Designing a minibinder against a PemK/MazF family toxin

A surface that mixes aromatic rings, charged side chains and exposed backbone poses a chemical problem: a binder must cover the greasy parts while giving partners to the polar groups it takes away from water. Our target, a type II toxin-antitoxin system PemK/MazF family toxin from Actinomycetes, presents such a surface. All complexes here are modeled, and the binding outcomes are predictions drawn from them, not measurements.

Target sequence: MRRGEVWWAEFDERRPVVLLGGDESSGFQVLQIVPPSGIDISGLGIEVQIGAIEGLPYQGVLRLGFPNPEFAFCTWLTTVTAESLRERAMVLTSAKLDEIDEALRLTAQPQESTPEATARLNEIRDALRRGEFQN

Starting 80-residue minibinder: GRRDSYIMSVVNKKNPGRKDYYAVTLLYDDKNRIVGVRVERKSDGASFSYSDSELTEEQKNMTFAEAIKAIKKEVRKKLQ

Computed backbone of the complex, before any changes:
């Protein structure tokens, strides 16, 4: 189990996750691969495309948010035990892992709220209330 | 301690064609025991939580996956 591997994790459902780091003693830091939302999240975060490659039967995204408590509910960074990691689906290319690393670096920096980002956040909240925003 | 977050979906009991989404937060101590749980339904903010004193020893020693499964059952009881 190493950084850059994609695994099927078992929680309440099977979920595809990317291993970002960690170890068996401290737990593995993972980011869940989620369905695309269809909503532009510019100013709120960055979505990294994870295509339909071996082991993933669908197009997904890694959704990373800039520091913003009101958007934190849309990001899925967590720590899991090795026991939850059931099956390796694939190993990301170094180019894709570099793209993820850059997105992590960019989204670690604070960003000033803009009227455009606020409007997008309100659109996302409204879609969640209607059941139309996948998480 | 550290915290983990997770989004779970649960079929809406009154409208089975819809799913509700719940943000789950787990708090851990330095020995990786669960010492807090918070759950929030994203549609309206309805929530519940359990502090360290409200968790059993069995619950404190759950893995992440075991805890998520148990919390899903609690959501069905408390928020549906």
């Amino acid at each position: 189990m190493r950084r850059g591997e994609v695994w099927w994790a078992e929680f309440d459902e099977r979920r595809p996750v990317v291993l970002l780091g960690g170890d068996e003693s401290s737990g593995f830091q993972v980011l869940q691969i989620v369905p695309p939302s269809g909503i532009d999240i510019s100013g709120l975060g960055i979505e990294v495309q994870i295509g339909a490659i071996e082991g993933l039967p669908y197009q997904g995204v890694l959704r990373l948010g800039f520091p913003n408590p009101e958007f934190a509910f849309c990001t899925w960074l967590t720590t899991v035990t090795a026991e939850s990691l059931r099956e390796r689906a694939m190993v990301l290319t170094s180019a894709k892992l570099d793209e993820i690393d850059e997105a992590l670096r960019l989204t670690a920096q604070p960003q000033e709220s803009t009227p455009e980002a606020t409007a997008r956040l309100n659109e996302i909240r409204d879609a969640l209330r209607r059941g139309e925003f996948q998480n | 301690g550290r915290r983990d977050s997770y989004i779970m979906s649960v079929v809406n009991k009154k409208n089975p064609g819809r799913k509700d989404y719940y943000a789950v937060t787990l708090l851990y101590d330095d020995k990786n025991r669960i010492v807090g749980v918070r759950v929030e339904r994203k549609s309206d903010g309805a929530s519940f939580s359990y502090s360290d004193s409200e968790l059993t020893e069995e619950q404190k020693n759950m893995t992440f996956a075991e805890a998520i499964k148990a919390i899903k059952k609690e959501v069905r009881k408390k928020l549906q």

The binder meets the toxin mainly through its first strand and second helix. Each variant is made from, and compared with, the best design so far, called the working design. Replacements always name binder residues, and their contact partners belong to the target.

We begin with Asp4Tyr + Ile7Leu + Asn32Phe. On the first strand, Asp4 hydrogen-bonds to the backbone of target Thr79, and Ile7 rests against Trp76 and Asn135; loop residue Asn32 has no lasting partner. Under these replacements, predicted affinity goes down. No reliable bound arrangement emerges, so contacts cannot identify the cause.

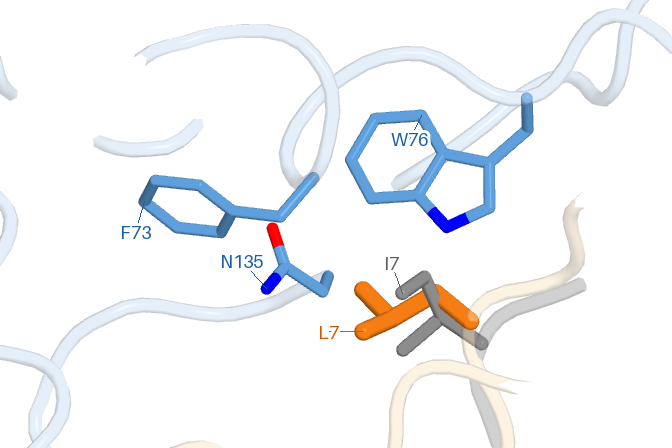
Ile7Leu is overlaid on the earlier pose near target Phe73, Trp76 and Asn135, with the old side chain gray, the new one orange and target residues blue. Here and below, any dashes link polar atoms that lie close in one sampled model; the text counts only contacts that most of the models share.

Ile7Phe + Phe64Ile changes the same strand position and a helix residue lying against target Phe11 and Thr78. The modeled interaction loses much of its strength against the working design. Its geometry is uncertain, but a ring might crowd target Trp76, while isoleucine might cover Phe11 poorly.

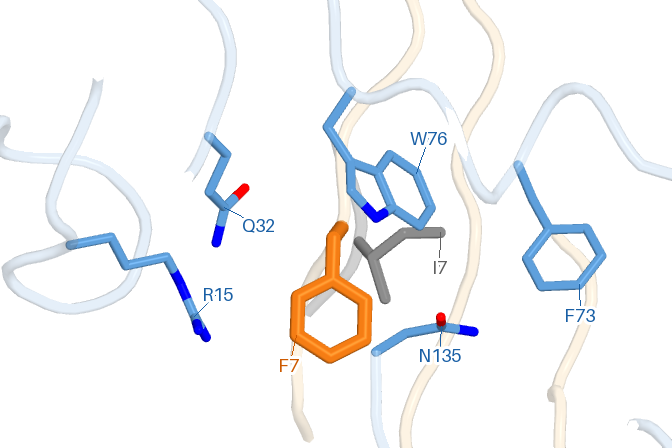
Ile7Phe is shown near target Arg15, Gln32 and Trp76.

In Tyr6Arg + Ser51Asp, the original first-strand tyrosine touches target Phe11 and Gln32 and hydrogen-bonds to Asp12 and Arg15; loop residue Ser51 makes no steady contact. One would expect this variant to bind far more weakly than the working design. It finds no dependable placement, perhaps because arginine brings a positive charge toward target Arg15.

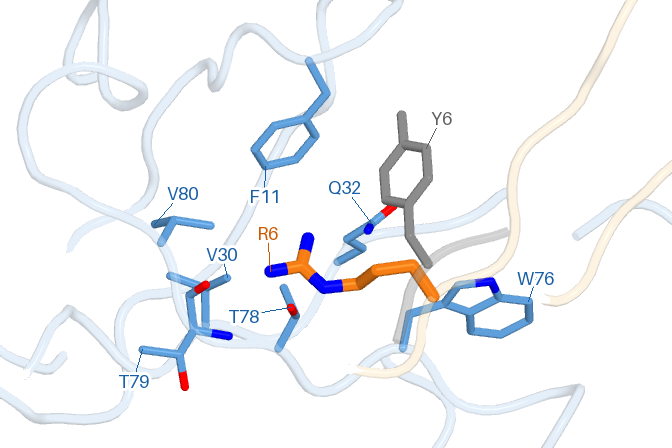
Tyr6Arg is overlaid on the earlier pose near target Phe11, Gln32 and Thr78.

Consider Asp4Val + Ile7Glu + Lys42Leu. Asp4 touches target Thr78 and Thr79, Ile7 bonds through its backbone to Arg15, and loop residue Lys42 leans on Phe73. Against the working design, the prediction is stronger binding. Glu7 forms a salt bridge with Arg63, lies against Trp76 and makes backbone hydrogen bonds to Arg15 and Gln32. Leu42 covers Ala72 and Phe73, while Val4 keeps Thr78 but loses Thr79. Charge pairing and nonpolar packing plausibly both help, though neither is isolated. This variant becomes the working design.

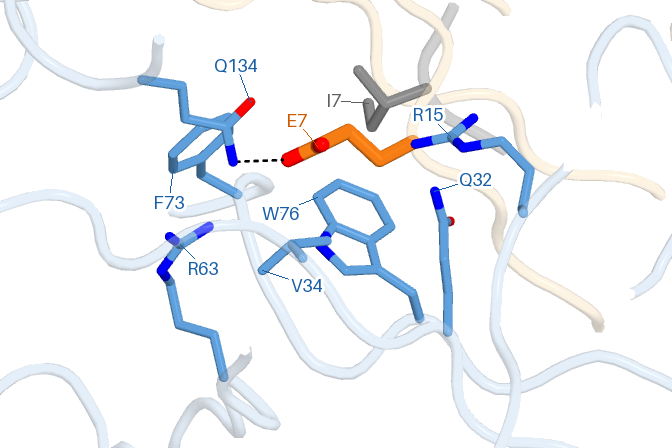
Ile7Glu is shown with target Arg15, Gln32, Arg63 and Trp76.

Tyr6Phe + Leu42Ile removes the hydroxyl from the ring beside target Asp12 and Arg15 and reshapes the side chain on Ala72 and Phe73. It is predicted to impair binding severely. No clear complex results; lost hydroxyl bonding is a likely reason, but isoleucine's branching could also matter.

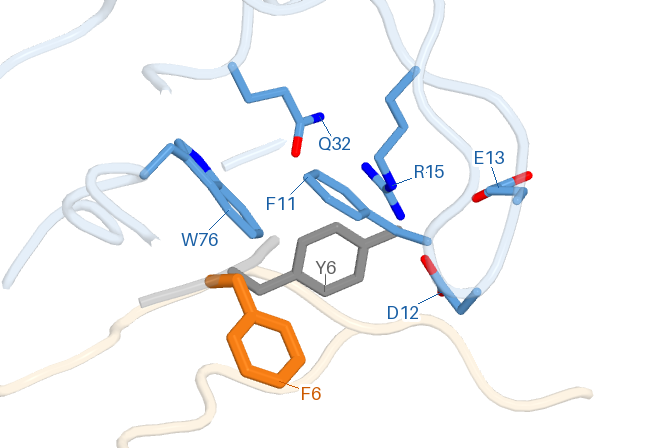
Tyr6Phe is shown with target Phe11, Asp12 and Arg15.

Tyr6Arg + Arg18Ser + Tyr21His alters that tyrosine along with loop residue Arg18, currently bonded to the backbone of target Arg130, and second-strand Tyr21, which touches Gln134. Under these replacements, computed affinity falls steeply. The binder has no settled position, and, as before, losing Tyr6 may be responsible.

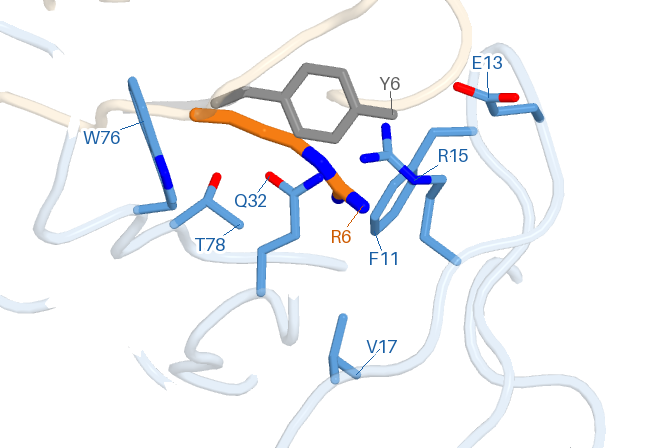
Tyr6Arg is overlaid on the earlier pose near target Phe11, Glu13 and Arg15.

Next is Arg2Leu + Ser5Gln + Ile68Tyr. Arg2 hydrogen-bonds to target Thr79, Ser5 sits against Trp76 and pairs backbone to backbone with Leu77, and helix residue Ile68 touches Asp12. The predicted interaction loses a great deal of strength. With no trustworthy structure, we can only suggest that a longer side chain at position 5 disturbs the strand pairing.

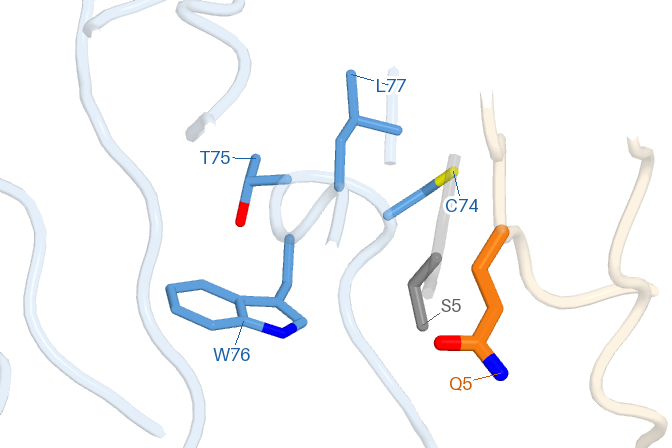
Ser5Gln is shown with target Thr75, Trp76 and Leu77.

Ser5His + Ile68Glu revisits the serine beside target Trp76 and the isoleucine beside Asp12. One would expect it to bind much more weakly than the working design. Its placement is unresolved; histidine may be too bulky, and glutamate may repel Asp12.

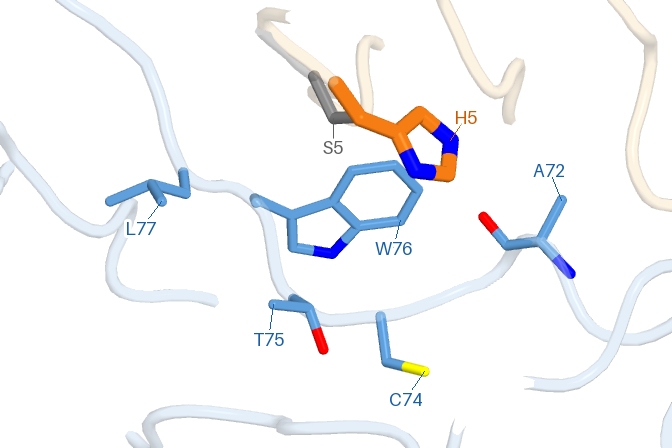
Ser5His is overlaid on the earlier pose near target Thr75, Trp76 and Leu77.

In Glu7Phe + Lys19Met + Lys72Arg, the outgoing Glu7 pairs with target Arg63, second-strand Lys19 grazes Asn135, and helix residue Lys72 forms a salt bridge with Asp12. Against the working design, the prediction is far weaker binding. No firm arrangement appears. Both variants carrying Phe7 fare badly, suggesting a poor fit for the ring, although neither tests it alone.

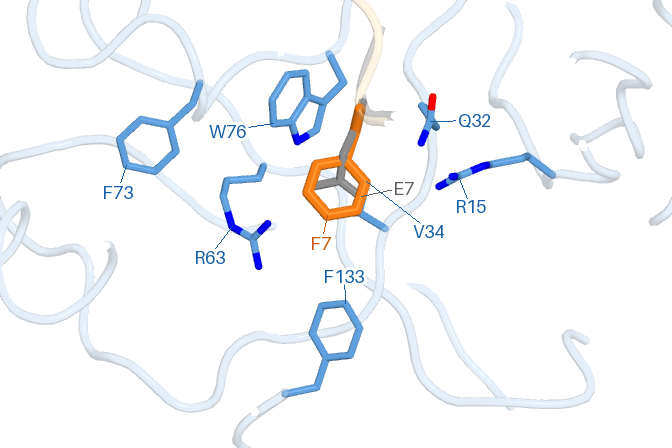
Glu7Phe is shown with target Gln32, Arg63 and Trp76.

Arg3Glu + Val4Asp changes neighbors on the first strand: Arg3 has no stable partner, and Val4 touches target Thr78. The pair is predicted to improve binding greatly. Asp4 regains its hydrogen bond to the Thr79 backbone and Glu3 brushes Leu77, although binder Arg2 loses its hydrogen bond to Thr79. The restored bond, the more negative strand, or both may explain the gain. This becomes the working design, retaining Glu7 and Leu42.

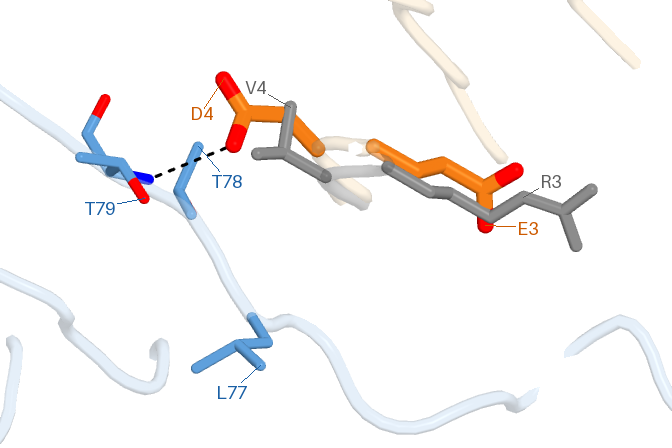
Arg3Glu + Val4Asp is shown with target Leu77, Thr78 and Thr79.

Asn15Asp + Arg18Lys concerns a loop where Asn15 has no regular contact and Arg18 now bonds to the backbone of target Arg129. Under these replacements, predicted affinity holds roughly steady. Lys18 only skims Arg130, while binder Glu7 gains a hydrogen bond to Gln32 and Leu42 reaches Phe71. The arginine's bond seems dispensable or compensated. The working design stays unchanged.

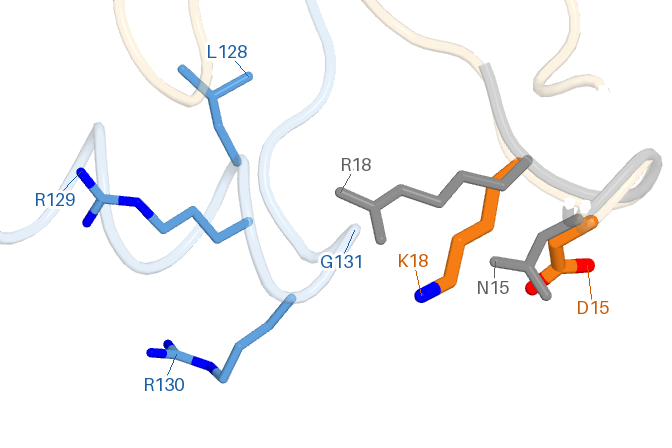
Asn15Asp + Arg18Lys is shown with target Arg129 and Arg130.

Glu3Leu + Tyr6Glu replaces a light contact with target Leu77 and the ring among Phe11, Asp12 and Gln32. The modeled interaction loses much of the working design's strength. No convincing complex forms, possibly because glutamate lacks the ring and repels Asp12.

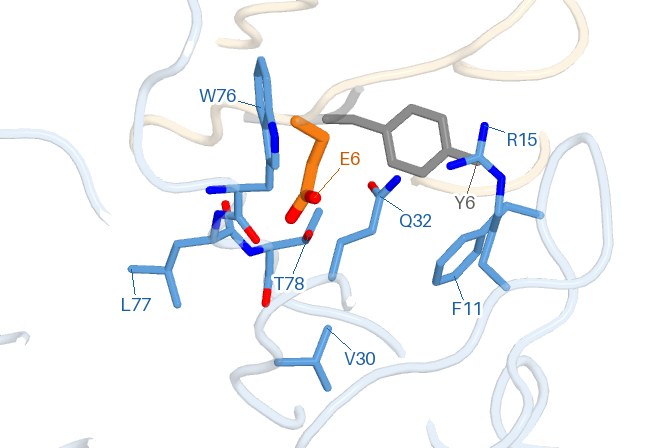
Tyr6Glu is overlaid on the earlier pose near target Phe11, Arg15 and Gln32.

With Asp4Tyr + Ile68Met, we change the aspartate bonded to target Thr79 and the isoleucine against Asp12. One would expect far weaker binding than in the working design. Yet Tyr4 touches Thr78 and hydrogen-bonds to Thr79, and Met68 still meets Asp12. Elsewhere, binder Arg2 comes off Thr79 and Leu42 off Phe73, so the new side chains may shift the wider interface.

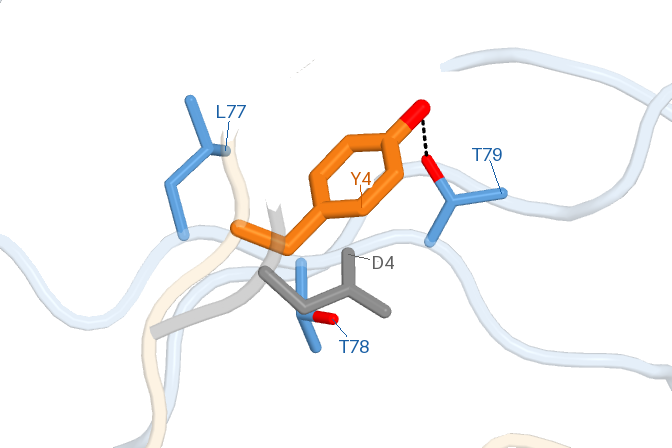
Asp4Tyr is shown with target Leu77, Thr78 and Thr79.

Asp4Ala + Ser5Glu + Tyr6Asn rewrites a stretch that hydrogen-bonds to target Thr79, Leu77, Asp12 and Arg15. Against the working design, computed binding is much weaker. The binder cannot be placed reliably, plausibly because adjacent anchors change together.

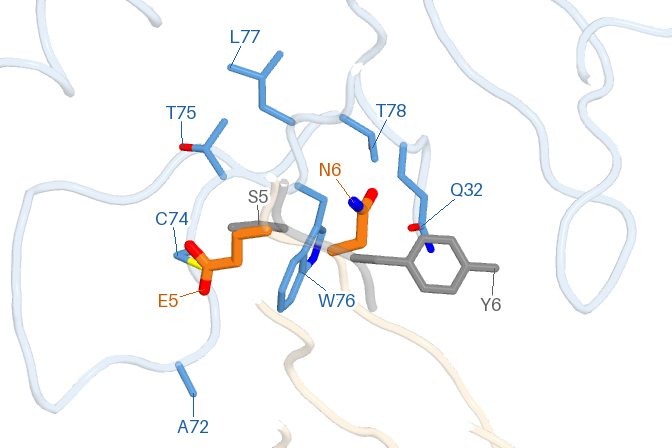
Ser5Glu + Tyr6Asn is overlaid on the earlier pose near target Gln32, Trp76 and Leu77.

In Arg2Asn + Tyr21Ser + Lys69Pro, Arg2 starts against target Thr79, Tyr21 lightly touches Leu128 and Phe133 through Asn135, and Lys69 lies over Phe11 and Asp12. The combination is predicted to impair binding. Asn2 has no steady partner, Ser21 meets Asn135, and Pro69 only grazes Phe11. Binder Lys19 gains a salt bridge with Glu13, but Ser9 loses its bond there and Phe64 leaves Val80. Proline may distort the second helix.

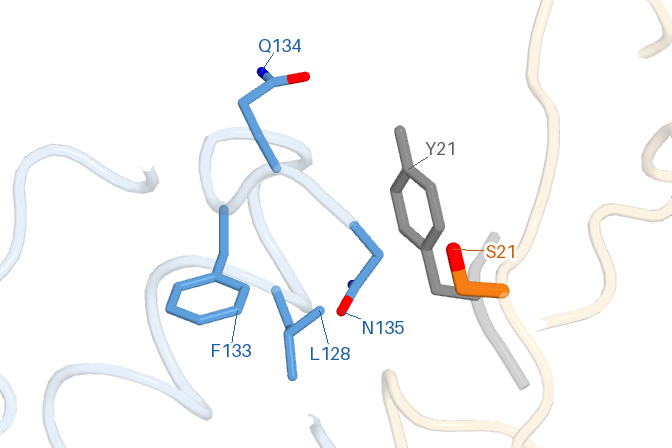
Tyr21Ser is shown with target Leu128, Phe133, Gln134 and Asn135.

Asp4Asn + Arg18Lys + Tyr21Phe changes the residues bonded to the backbones of target Thr79 and Arg129, plus the ring near Asn135. Under these replacements, predicted affinity drops sharply. Asn4 keeps the Thr79 bond, Lys18 has no lasting contact, and Phe21 rests on Asn135. These contacts do not explain so large a loss. Since Lys18 is tolerated in another variant, the missing Asp4 charge or Tyr21 hydroxyl may matter.

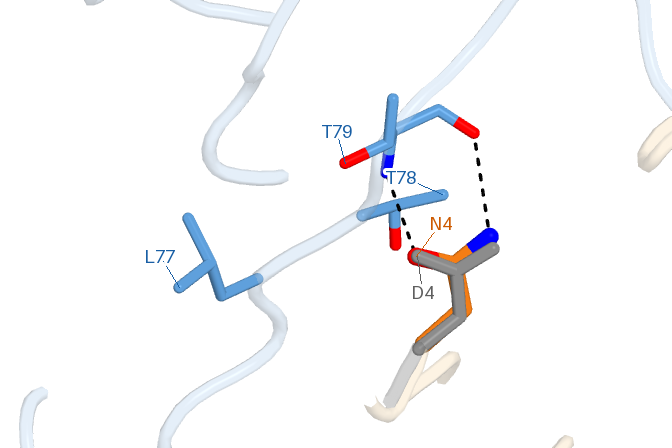
Asp4Asn is shown with target Leu77, Thr78 and Thr79.

The best design overall is the start with Arg3Glu + Ile7Glu + Lys42Leu, position 4 having returned to aspartate. It has a well-defined modeled interface and is predicted to bind far more strongly than the start.

Final sequence: GREDSYEMSVVNKKNPGRKDYYAVTLLYDDKNRIVGVRVERLSDGASFSYSDSELTEEQKNMTFAEAIKAIKKEVRKKLQ

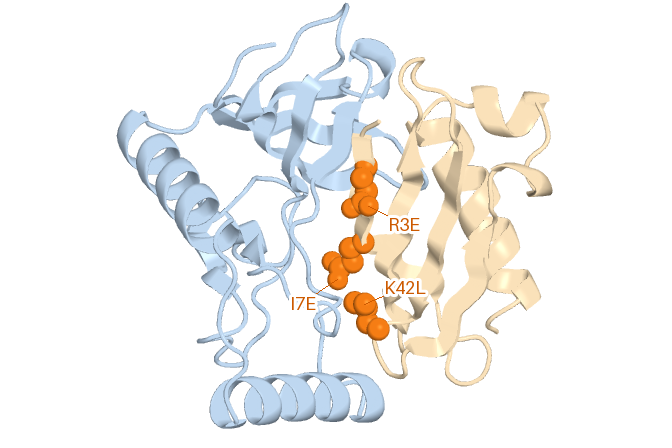
The final complex shows the target in pale blue and the binder in pale orange, with side chains that differ from the start as orange spheres.

The predictions favor a binder whose first strand carries the interface: aspartate at position 4 for the backbone of target Thr79, a small serine at 5 pairing with Leu77, and tyrosine at 6, with a ring for Phe11 and a hydroxyl for Asp12 and Arg15. Glutamates at 3 and 7 accompany the gains, though the salt bridge from Glu7 to target Arg63 does not persist in the final model. Around this strand, leucine at 42 covers target Ala72, Phe73 and Leu128, while the helix supplies Phe64 for Phe11 and Lys72 for Asp12. Because replacements always come in groups, each preference is an inference. With that caution, the predictions argue against replacing binder Tyr6, enlarging Ser5, putting aromatic rings at 4 or 7, or introducing proline into the contacting helix.